Scientist: The starting design is a 63-residue minibinder against aminopyrimidine aminohydrolase from Pseudomonadota.

The target sequence is: MTQSKTPLSERIRVASQPAWDGMQEHPFVTAIEADRLSDAEFRAYLIYECDFVETAMLIFGHMLVKAPGLEERRWLAGVLQALAVEQIGYFETTFAKLGITTEVRAKAMPPSVLAFRDGMLKIAAEGNYLDGVAIMLAAEWMYATWCSRAAKCTISNPVLKRWVDLHAEPEFLAQADWLRRQIDSATPALEPQLAASFRHALELEIDFHTAPLERTA

The starting binder is: MISKRLKKSVLKKAEAILNSPDPAKIPGVAQAKAPMDQFLEDFTEEEKELLKRAKEKYRESLK

Modelled complex:
């Protein structure tokens, strides 16, 4: 019973340790830490990340409808506004600076990118509020963790460096912490369900991050 | 070359932070994955100072 005082977010992460470690030690991550992620791999990654923005809005939309109260809805409304304006605007501006044309962006998404989109959305749509929190926490917390390590490395590509640094900054960490607190407030009876959603999101993330390494499409 | 909509959103968030006695409690203040410091050249010197002050105040409120 000594584990009953461990925060639920920590318990579901530990329950998912193989997938967590798989993401933290992913070749995409180690390539960045070694300053060896190619420009083509990074361009493909950015295109796939941009593709997910609308899906993320739908996920947070499901959470908004299912949320337990106004405080949570106010927070989620802020996230949705940030995605709709700031996140989309960042990608549009960055693609223009990098010369990534609409023709390049229009190429078919790899199967693992589509599986990430569909799998994350299905969990949010079919699950309860906290399943949506769990999948987004898996995404944000794993980014915060590996990017905090990678931010200490030499990263020669300035766009990639700022991307990594952003995920290590107090603002991003505060968003991940908000999601953790949502999970930590849940009844312990939900642990198996939330752990399964968290693990599934990590498995989808692993496959998502493999896609830019295989063929820069 | 950031859009007018994007620039307005960024500046409005900065002003909200600066006008709050406790920015950490502003409902819905969440960071997009949008490292805007790559586009500071699209902002005036006055706007850059406002953004810097807001960033510092927000980070202080998180302590």
């Amino acid at each position: 019973m000594t584990q009953s005082k461990t925060p639920l977010s920590e318990r579901i992460r530990v329950a998912s340790q193989p997938a967590w470690d798989g993401m933290q030690e992913h070749p995409f991550v180690t390539a960045i830490e070694a300053d060896r992620l190619s420009d083509a791999e990074f361009r493909a990654y950015l295109i796939y990340e941009c593709d997910f923005v609308e899906t993320a809005m739908l996920i947070f939309g499901h959470m908004l409808v299912k949320a337990p109260g106004l405080e949570e809805r106010r927070w989620l409304a802020g996230v949705l506004q940030a995605l709709a304006v700031e996140q989309i605007g960042y990608f549009e501006t960055t693609f223009a600076k990098l010369g990534i044309t609409t023709e390049v962006r229009a190429k078919a998404m790899p199967p693992s990118v589509l599986a990430f989109r569909d799998g994350m959305l299905k969990i949010a749509a079919e699950g309860n509020y906290l399943d949506g929190v769990a999948i987004m926490l898996a995404a944000e917390w794993m980014y915060a963790t590996w990017c905090s390590r990678a931010a200490k490395c030499t990263i020669s590509n300035p766009v990639l460096k700022r991307w990594v640094d952003l995920h290590a900054e107090p603002e991003f960490l505060a968003q991940a912490d908000w999601l953790r607190r949502q999970i930590d407030s849940a009844t312990p009876a939900l642990e198996p369900q939330l752990a399964a959603s968290f693990r599934h999101a990590l498995e989808l993330e692993i496959d998502f991050h493999t896609a830019p390494l295989e063929r820069t499409a | 070359m950031i859009s007018k909509r994007l620039k307005k959103s960024v500046l409005k968030k900065a002003e909200a932070i600066l006008n709050s006695p406790d920015p950490a409690k502003i409902p819905g203040v969440a960071q997009a994955k949008a490292p805007m410091d790559q586009f500071l050249e699209d902002f005036t010197e006055e706007e850059k100072e406002l953004l810097k002050r807001a960033k510092e105040k927000y980070r202080e409120s998180l302590k």

How does it sit on the target?

Colleague: Everything said here about structures and outcomes comes from computational prediction, not measurement. In the binder's first helix, Leu6 rests against target Glu86 and Gly89, while Ser9 and Lys13 make polar contacts with Glu86. The second helix lies across target Glu86, Tyr90, Arg162 and Leu166, and Phe39 in the following loop also meets Tyr90. The third helix brings Tyr58, Arg59 and Leu62 to an acidic patch around target Glu171.

Scientist: Each trial is compared with the best design so far, the parent sequence. What does Lys25Gly/Pro35Val do?

Colleague: It is predicted to be very damaging. Binder Lys25 is a loop residue with no lasting target contact, while Pro35 in the second helix touches target Tyr90, Arg162 and Leu166. The variant cannot be placed reliably, so there are no new contacts to explain the loss or assign it to either replacement.

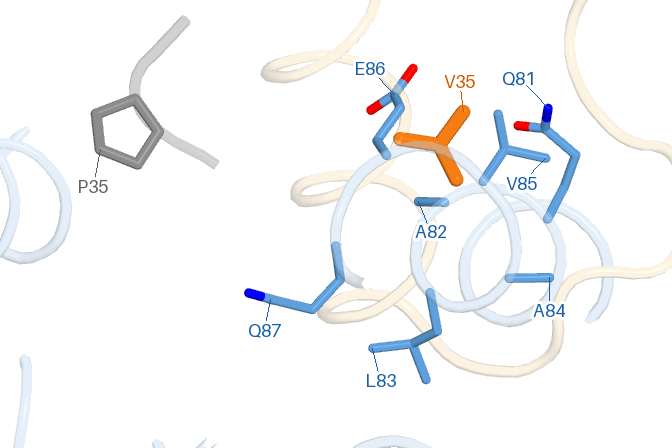
Pro35Val on the parent's pose, with the old side chain gray, the new one orange and target residues Gln81 to Gln87 blue. Throughout, dashed lines are the polar contacts of just the one model drawn; a bond that most other predictions lack is treated as absent in the text.

Scientist: What about Arg5Lys/Leu6Ile, in the first helix?

Colleague: That ranks far worse. In the parent sequence, Arg5 leans on target Val85, and Leu6 on Glu86 and Gly89. The replacements preserve charge and hydrophobicity, yet no dependable binding mode emerges. Side-chain shape may therefore matter at one or both positions.

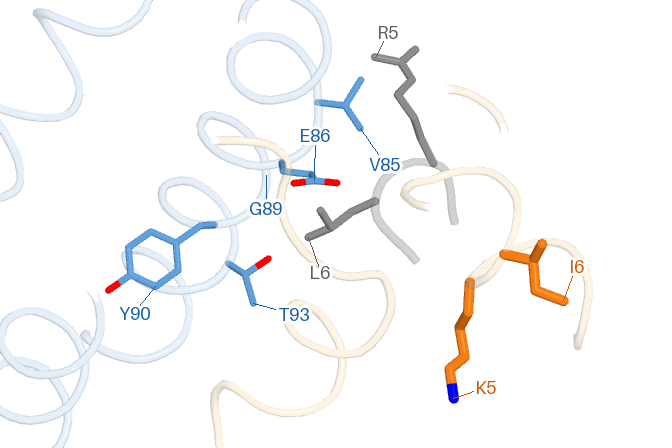
Arg5Lys/Leu6Ile on the parent's pose, near target Val85, Glu86 and Gly89.

Scientist: How does Lys13Glu/Lys33Leu/Leu62Glu fare?

Colleague: It is expected to be a much weaker binder, and its position is uncertain. Binder Lys13 normally forms a salt bridge with target Glu86, Lys33 reaches target Trp163 and its neighbours, and Leu62 covers target Pro170 and Ala174. Glutamate at 13 could repel Glu86, and at 62 it puts charge on a nonpolar contact, but neither effect is isolated.

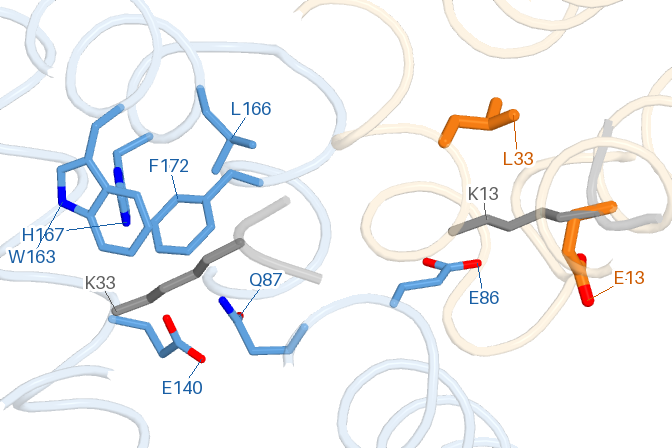
Lys13Glu/Lys33Leu on the parent's pose, with target Glu86, Gln87, Trp163 and Phe172.

Scientist: And Pro27Glu/Gln31Lys?

Colleague: The modelled interaction gets weaker. Binder Glu27 keeps the loop's contact with target Arg74 and adds a salt bridge to it. In the second helix, Gln31 only grazes target Glu171 and Gln175, whereas Lys31 makes a backbone hydrogen bond with Gln175. These apparent gains do not explain the decline.

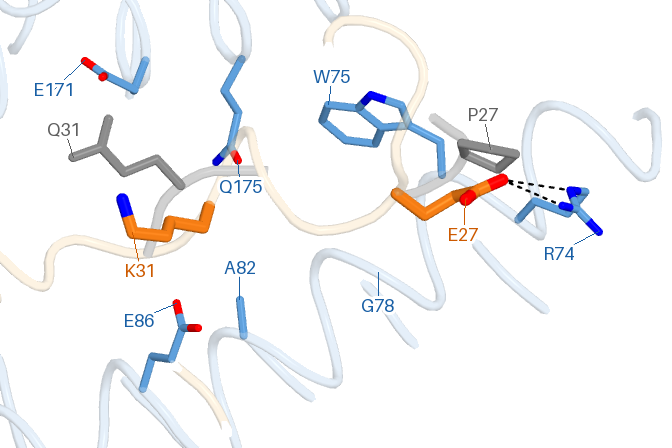
Pro27Glu/Gln31Lys with target Arg74, Glu171 and Gln175.

Scientist: What happens with Ala32Ser/Phe39Leu?

Colleague: The pair ranks far worse, with no trustworthy placement. Binder Ala32 fits against target Ala82, Glu86 and Gln87, and Phe39 spans target Tyr90, Thr93 and Lys97. Serine adds a hydroxyl that needs a partner, and leucine removes a broad aromatic face. Either could disturb the packing.

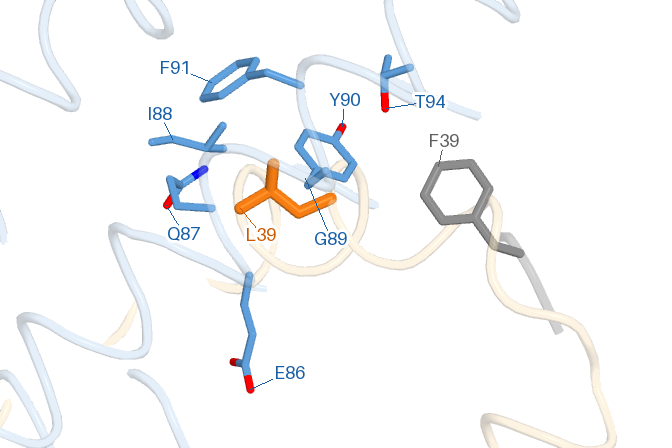
Phe39Leu on the parent's pose, near target Gly89, Tyr90 and Thr94.

Scientist: In the third helix, what does Arg59Asn/Leu62His do?

Colleague: It is predicted to be damaging. Binder Arg59 forms salt bridges with target Glu169 and Glu171, while the shorter, neutral Asn59 touches only Pro170. His62 retains the leucine's contacts with target Pro170 and Ala174. Losing the arginine's charge pairing is a plausible cause, even though binder Lys55 picks up a bridge to Glu169.

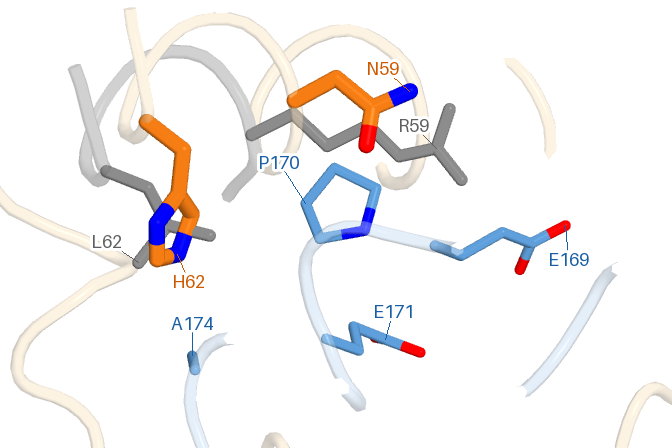
Arg59Asn/Leu62His beside target Glu169, Pro170, Glu171 and Ala174.

Scientist: How about Arg5His/Pro27Gly?

Colleague: The modelled interaction gets much weaker. The parent sequence sets Arg5 against target Val85 and Pro27 against target Arg74, but the variant has no convincing pose. Histidine has less reach than arginine, and glycine may loosen a loop that proline restrains, though their effects cannot be separated.

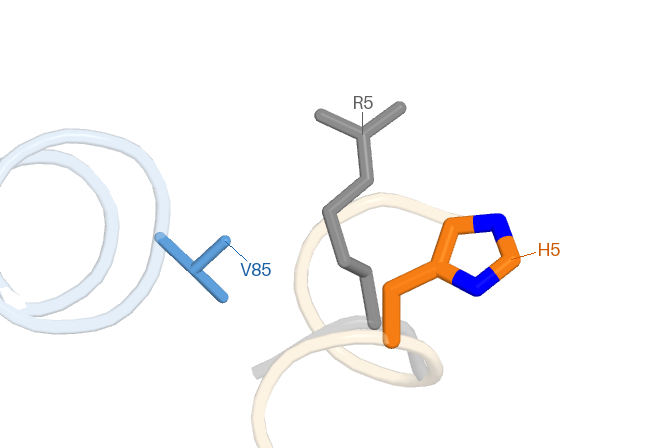
Arg5His on the parent's pose, beside target Val85.

Scientist: What comes of Lys25Gly/Lys33Leu/Gln38Glu?

Colleague: It ranks far better and becomes the parent sequence. Binder Gln38 touches only target Arg162. Glu38 keeps that contact, hydrogen-bonds to target Tyr90 and forms a salt bridge with Lys97, so an acid seems to suit this basic neighbourhood. Binder Gly25 now brushes target Trp75.

Leu33 gives up the lysine's backbone hydrogen bond to target Gln87 and its packing against Trp163, Leu166, His167 and Phe172. Nearby contacts shift too: binder Pro27 moves from target Arg74 to Gly78, and binder Val29 and Ala30 meet target Glu171 and Phe172, respectively. The gain may come from this resettling, from Glu38 or from both.

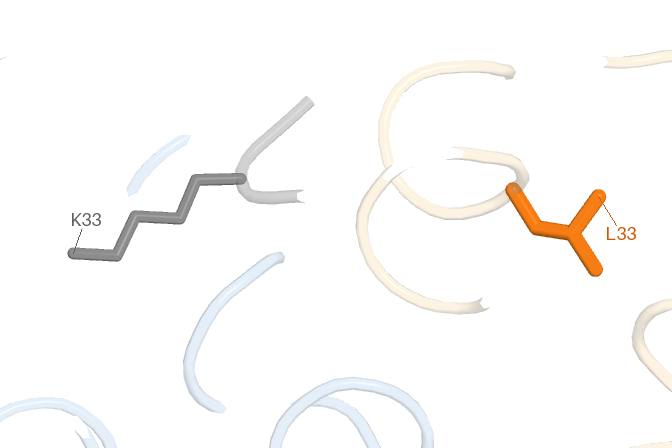
Lys33Leu with the earlier binder laid onto the new pose and no target residue close enough to draw.

Scientist: From that parent sequence, what does Met1Thr/Val29Tyr/Lys55His do?

Colleague: It is expected to be a much weaker binder. At the binder's tip, either residue just skims target Thr93. Tyr29 lies against target Glu171 as valine does, and His55 hydrogen-bonds to Glu171 where lysine packs against it. Extra bulk at 29 or less positive charge at 55 might matter, but the contacts show no clear cause.

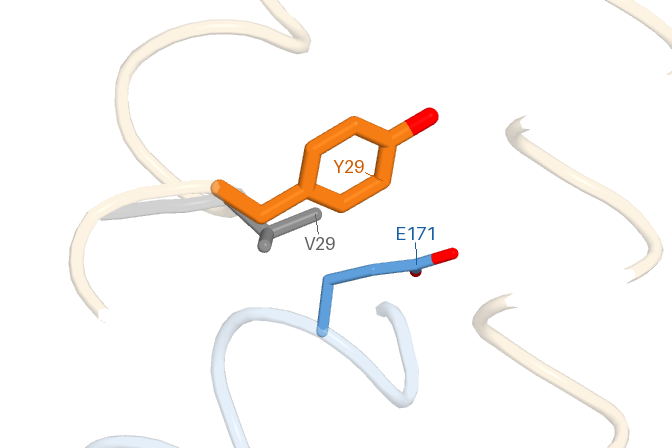
Val29Tyr beside target Glu171.

Scientist: And Gly28Asp/Asp37Ala/Tyr58Glu?

Colleague: That is predicted to be severely damaging, and the pose is unresolved. In the parent sequence, loop residue Gly28 lightly touches target Ala82 and Gln175. Asp37 pairs with target Arg162, although it is also near Glu169, and Tyr58 rests on target Glu171. Alanine cannot keep the salt bridge, and glutamate at 58 would face another acid, so both may contribute.

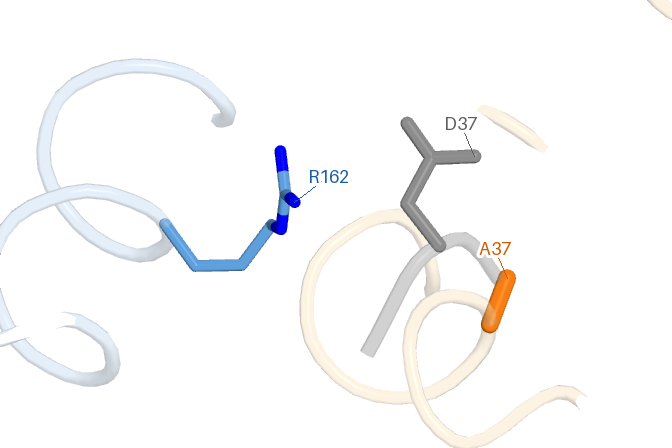
Asp37Ala on the parent's pose, beside target Arg162.

Scientist: Where does Ile26Leu/Ala32Leu/Tyr58Trp land?

Colleague: It ranks far worse. Binder Leu26 loses a faint loop contact with target Trp75, and Leu32 hardly reaches target Glu86, against which alanine packs. Trp58 spreads from target Glu171 onto Pro170 and Ala174, while binder Leu62 loses those same two partners, suggesting that the larger ring displaces it. Binder Phe39 also parts from target Lys97. New packing by binder Lys13 and Leu33 apparently does not compensate.

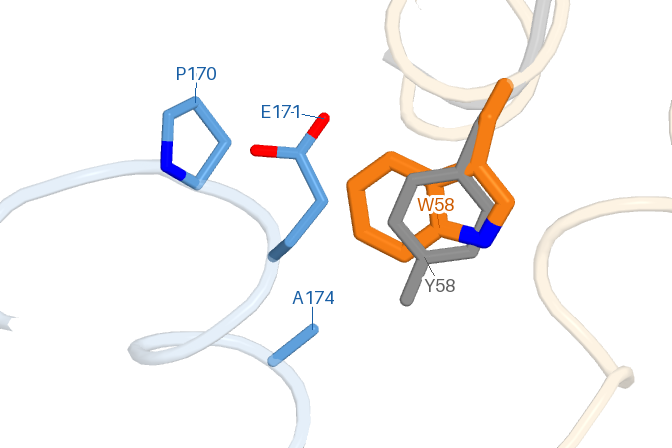
Tyr58Trp with target Pro170, Glu171 and Ala174.

Scientist: What is the effect of Ala32Asn/Glu38Asp/Arg59Ser?

Colleague: The modelled interaction becomes far weaker, with no reliable arrangement to inspect. Asparagine adds polar bulk where binder Ala32 meets target Glu86. Aspartate keeps the charge of Glu38 but may reach target Tyr90 and Lys97 less well. Serine cannot reproduce the salt bridges from Arg59 to target Glu169 and Glu171. Any of these could be responsible.

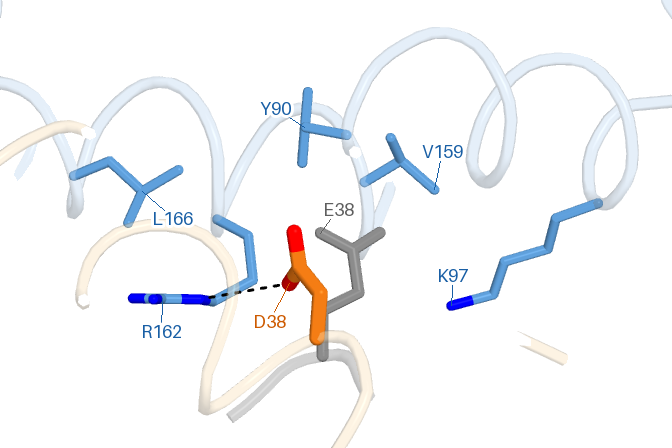
Glu38Asp with target Tyr90, Lys97 and Arg162.

Scientist: How does Pro35Val/Leu40Ala compare?

Colleague: It is predicted to be advantageous, and both replacements enter the parent sequence. Binder Pro35 only grazes target Tyr90 by this stage, whereas Val35 packs against Glu86. Loop position 40 has no steady contact before or after. Binder Leu6 gains target Val85, Leu33 gains Glu171 and Glu38 gains Val159, although Glu38 loses its bridge to Lys97 and binder Ala32 leaves Glu86.

Pro35Val with Lys25Gly ranks far worse in the starting design, yet both are present here. Their effect seems to depend on the surrounding sequence.

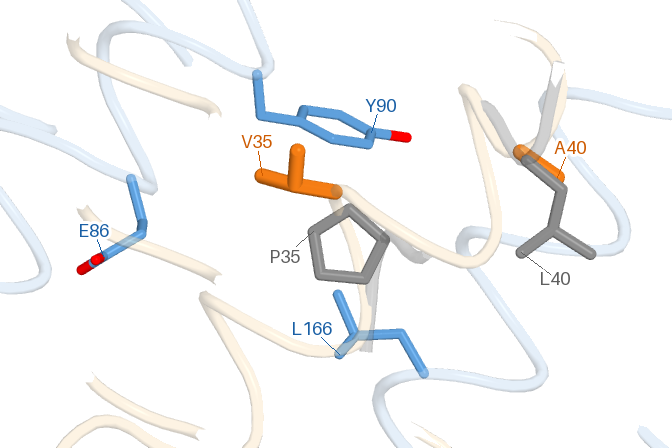
Pro35Val/Leu40Ala with target Glu86, Tyr90 and Leu166.

Scientist: What about Ala34Leu/Lys63Arg?

Colleague: It ranks about the same, so the parent sequence stays. In the second helix, Leu34 keeps the alanine's contacts with target Tyr90 and Leu166 and adds Trp163, while binder Gln31 gains a hydrogen bond to target Gln87. The binder's last residue stays free of steady contact. There appears to be room for a larger hydrophobic group at 34, without evident benefit.

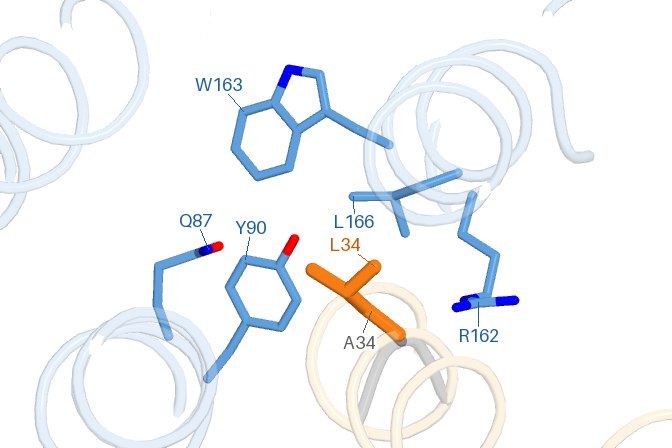
Ala34Leu among target Tyr90, Trp163 and Leu166.

Scientist: And Gln31Pro/Glu38Thr?

Colleague: The pair is predicted to be tolerated, ranking about level, and is not carried forward. Binder Pro31 keeps the glutamine's contacts with target Ala82 and Gln87 and adds Glu86. Thr38 lacks the glutamate's salt bridge to target Arg162, but still touches it and hydrogen-bonds to Tyr90. Elsewhere, binder Ala32 and Val35 gain contacts while Val29, Ala30 and Phe39 lose some. A charge at 38 thus seems dispensable in this setting.

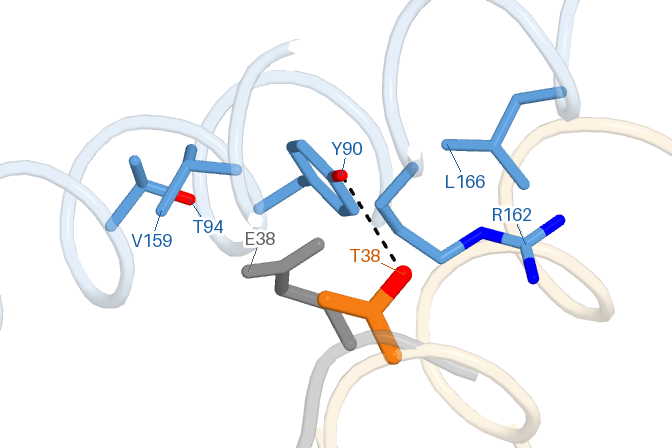
Glu38Thr with target Tyr90, Val159 and Arg162.

Scientist: Which design is best overall?

Colleague: The one carrying Lys25Gly/Lys33Leu/Pro35Val/Gln38Glu/Leu40Ala, which ranks far better than the start and has a confidently predicted interface.

Its sequence is: MISKRLKKSVLKKAEAILNSPDPAGIPGVAQALAVMDEFAEDFTEEEKELLKRAKEKYRESLK

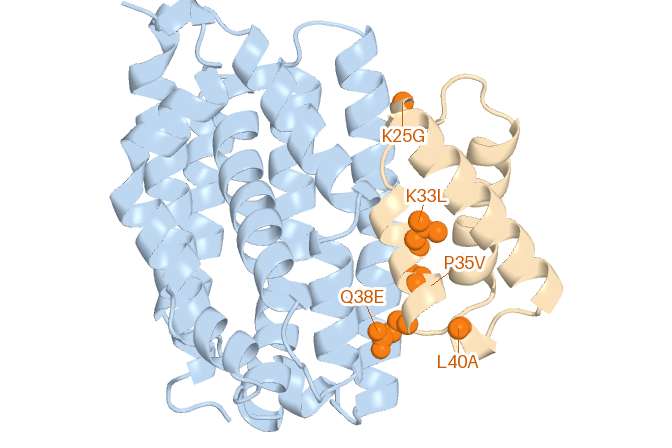
The final complex, with the target pale blue, the binder pale orange and side chains that differ from the start as orange spheres.

Scientist: What does this target want from a binder?

Colleague: The predictions favor nonpolar packing bordered by complementary polar groups. On the first helix, that means Leu6 against target Val85 and Gly89, with a hydrogen-bonding Ser9 and a positive Lys13 at target Glu86. In the middle, they favor alanine or leucine at 34 and aromatic Phe39 around target Tyr90. Position 38 suits a polar side chain that meets Tyr90 and Arg162, either glutamate or, alongside Pro31, threonine. Gly25, Leu33 and Val35 are supported only in combination with other replacements. On the third helix, the favored set is Tyr58 and a positive Arg59 at target Glu171, with nonpolar Leu62 over Pro170 and Ala174.

The cautions are inferences, since every trial combines replacements. The predictions disfavor acids at binder positions 13, 58 and 62, near the target's own acids, as well as replacing Arg5, Pro27 or Arg59 and enlarging Ala32 or Tyr58. They favor a good fit across all three helices, and an added contact alone does not ensure a better rank.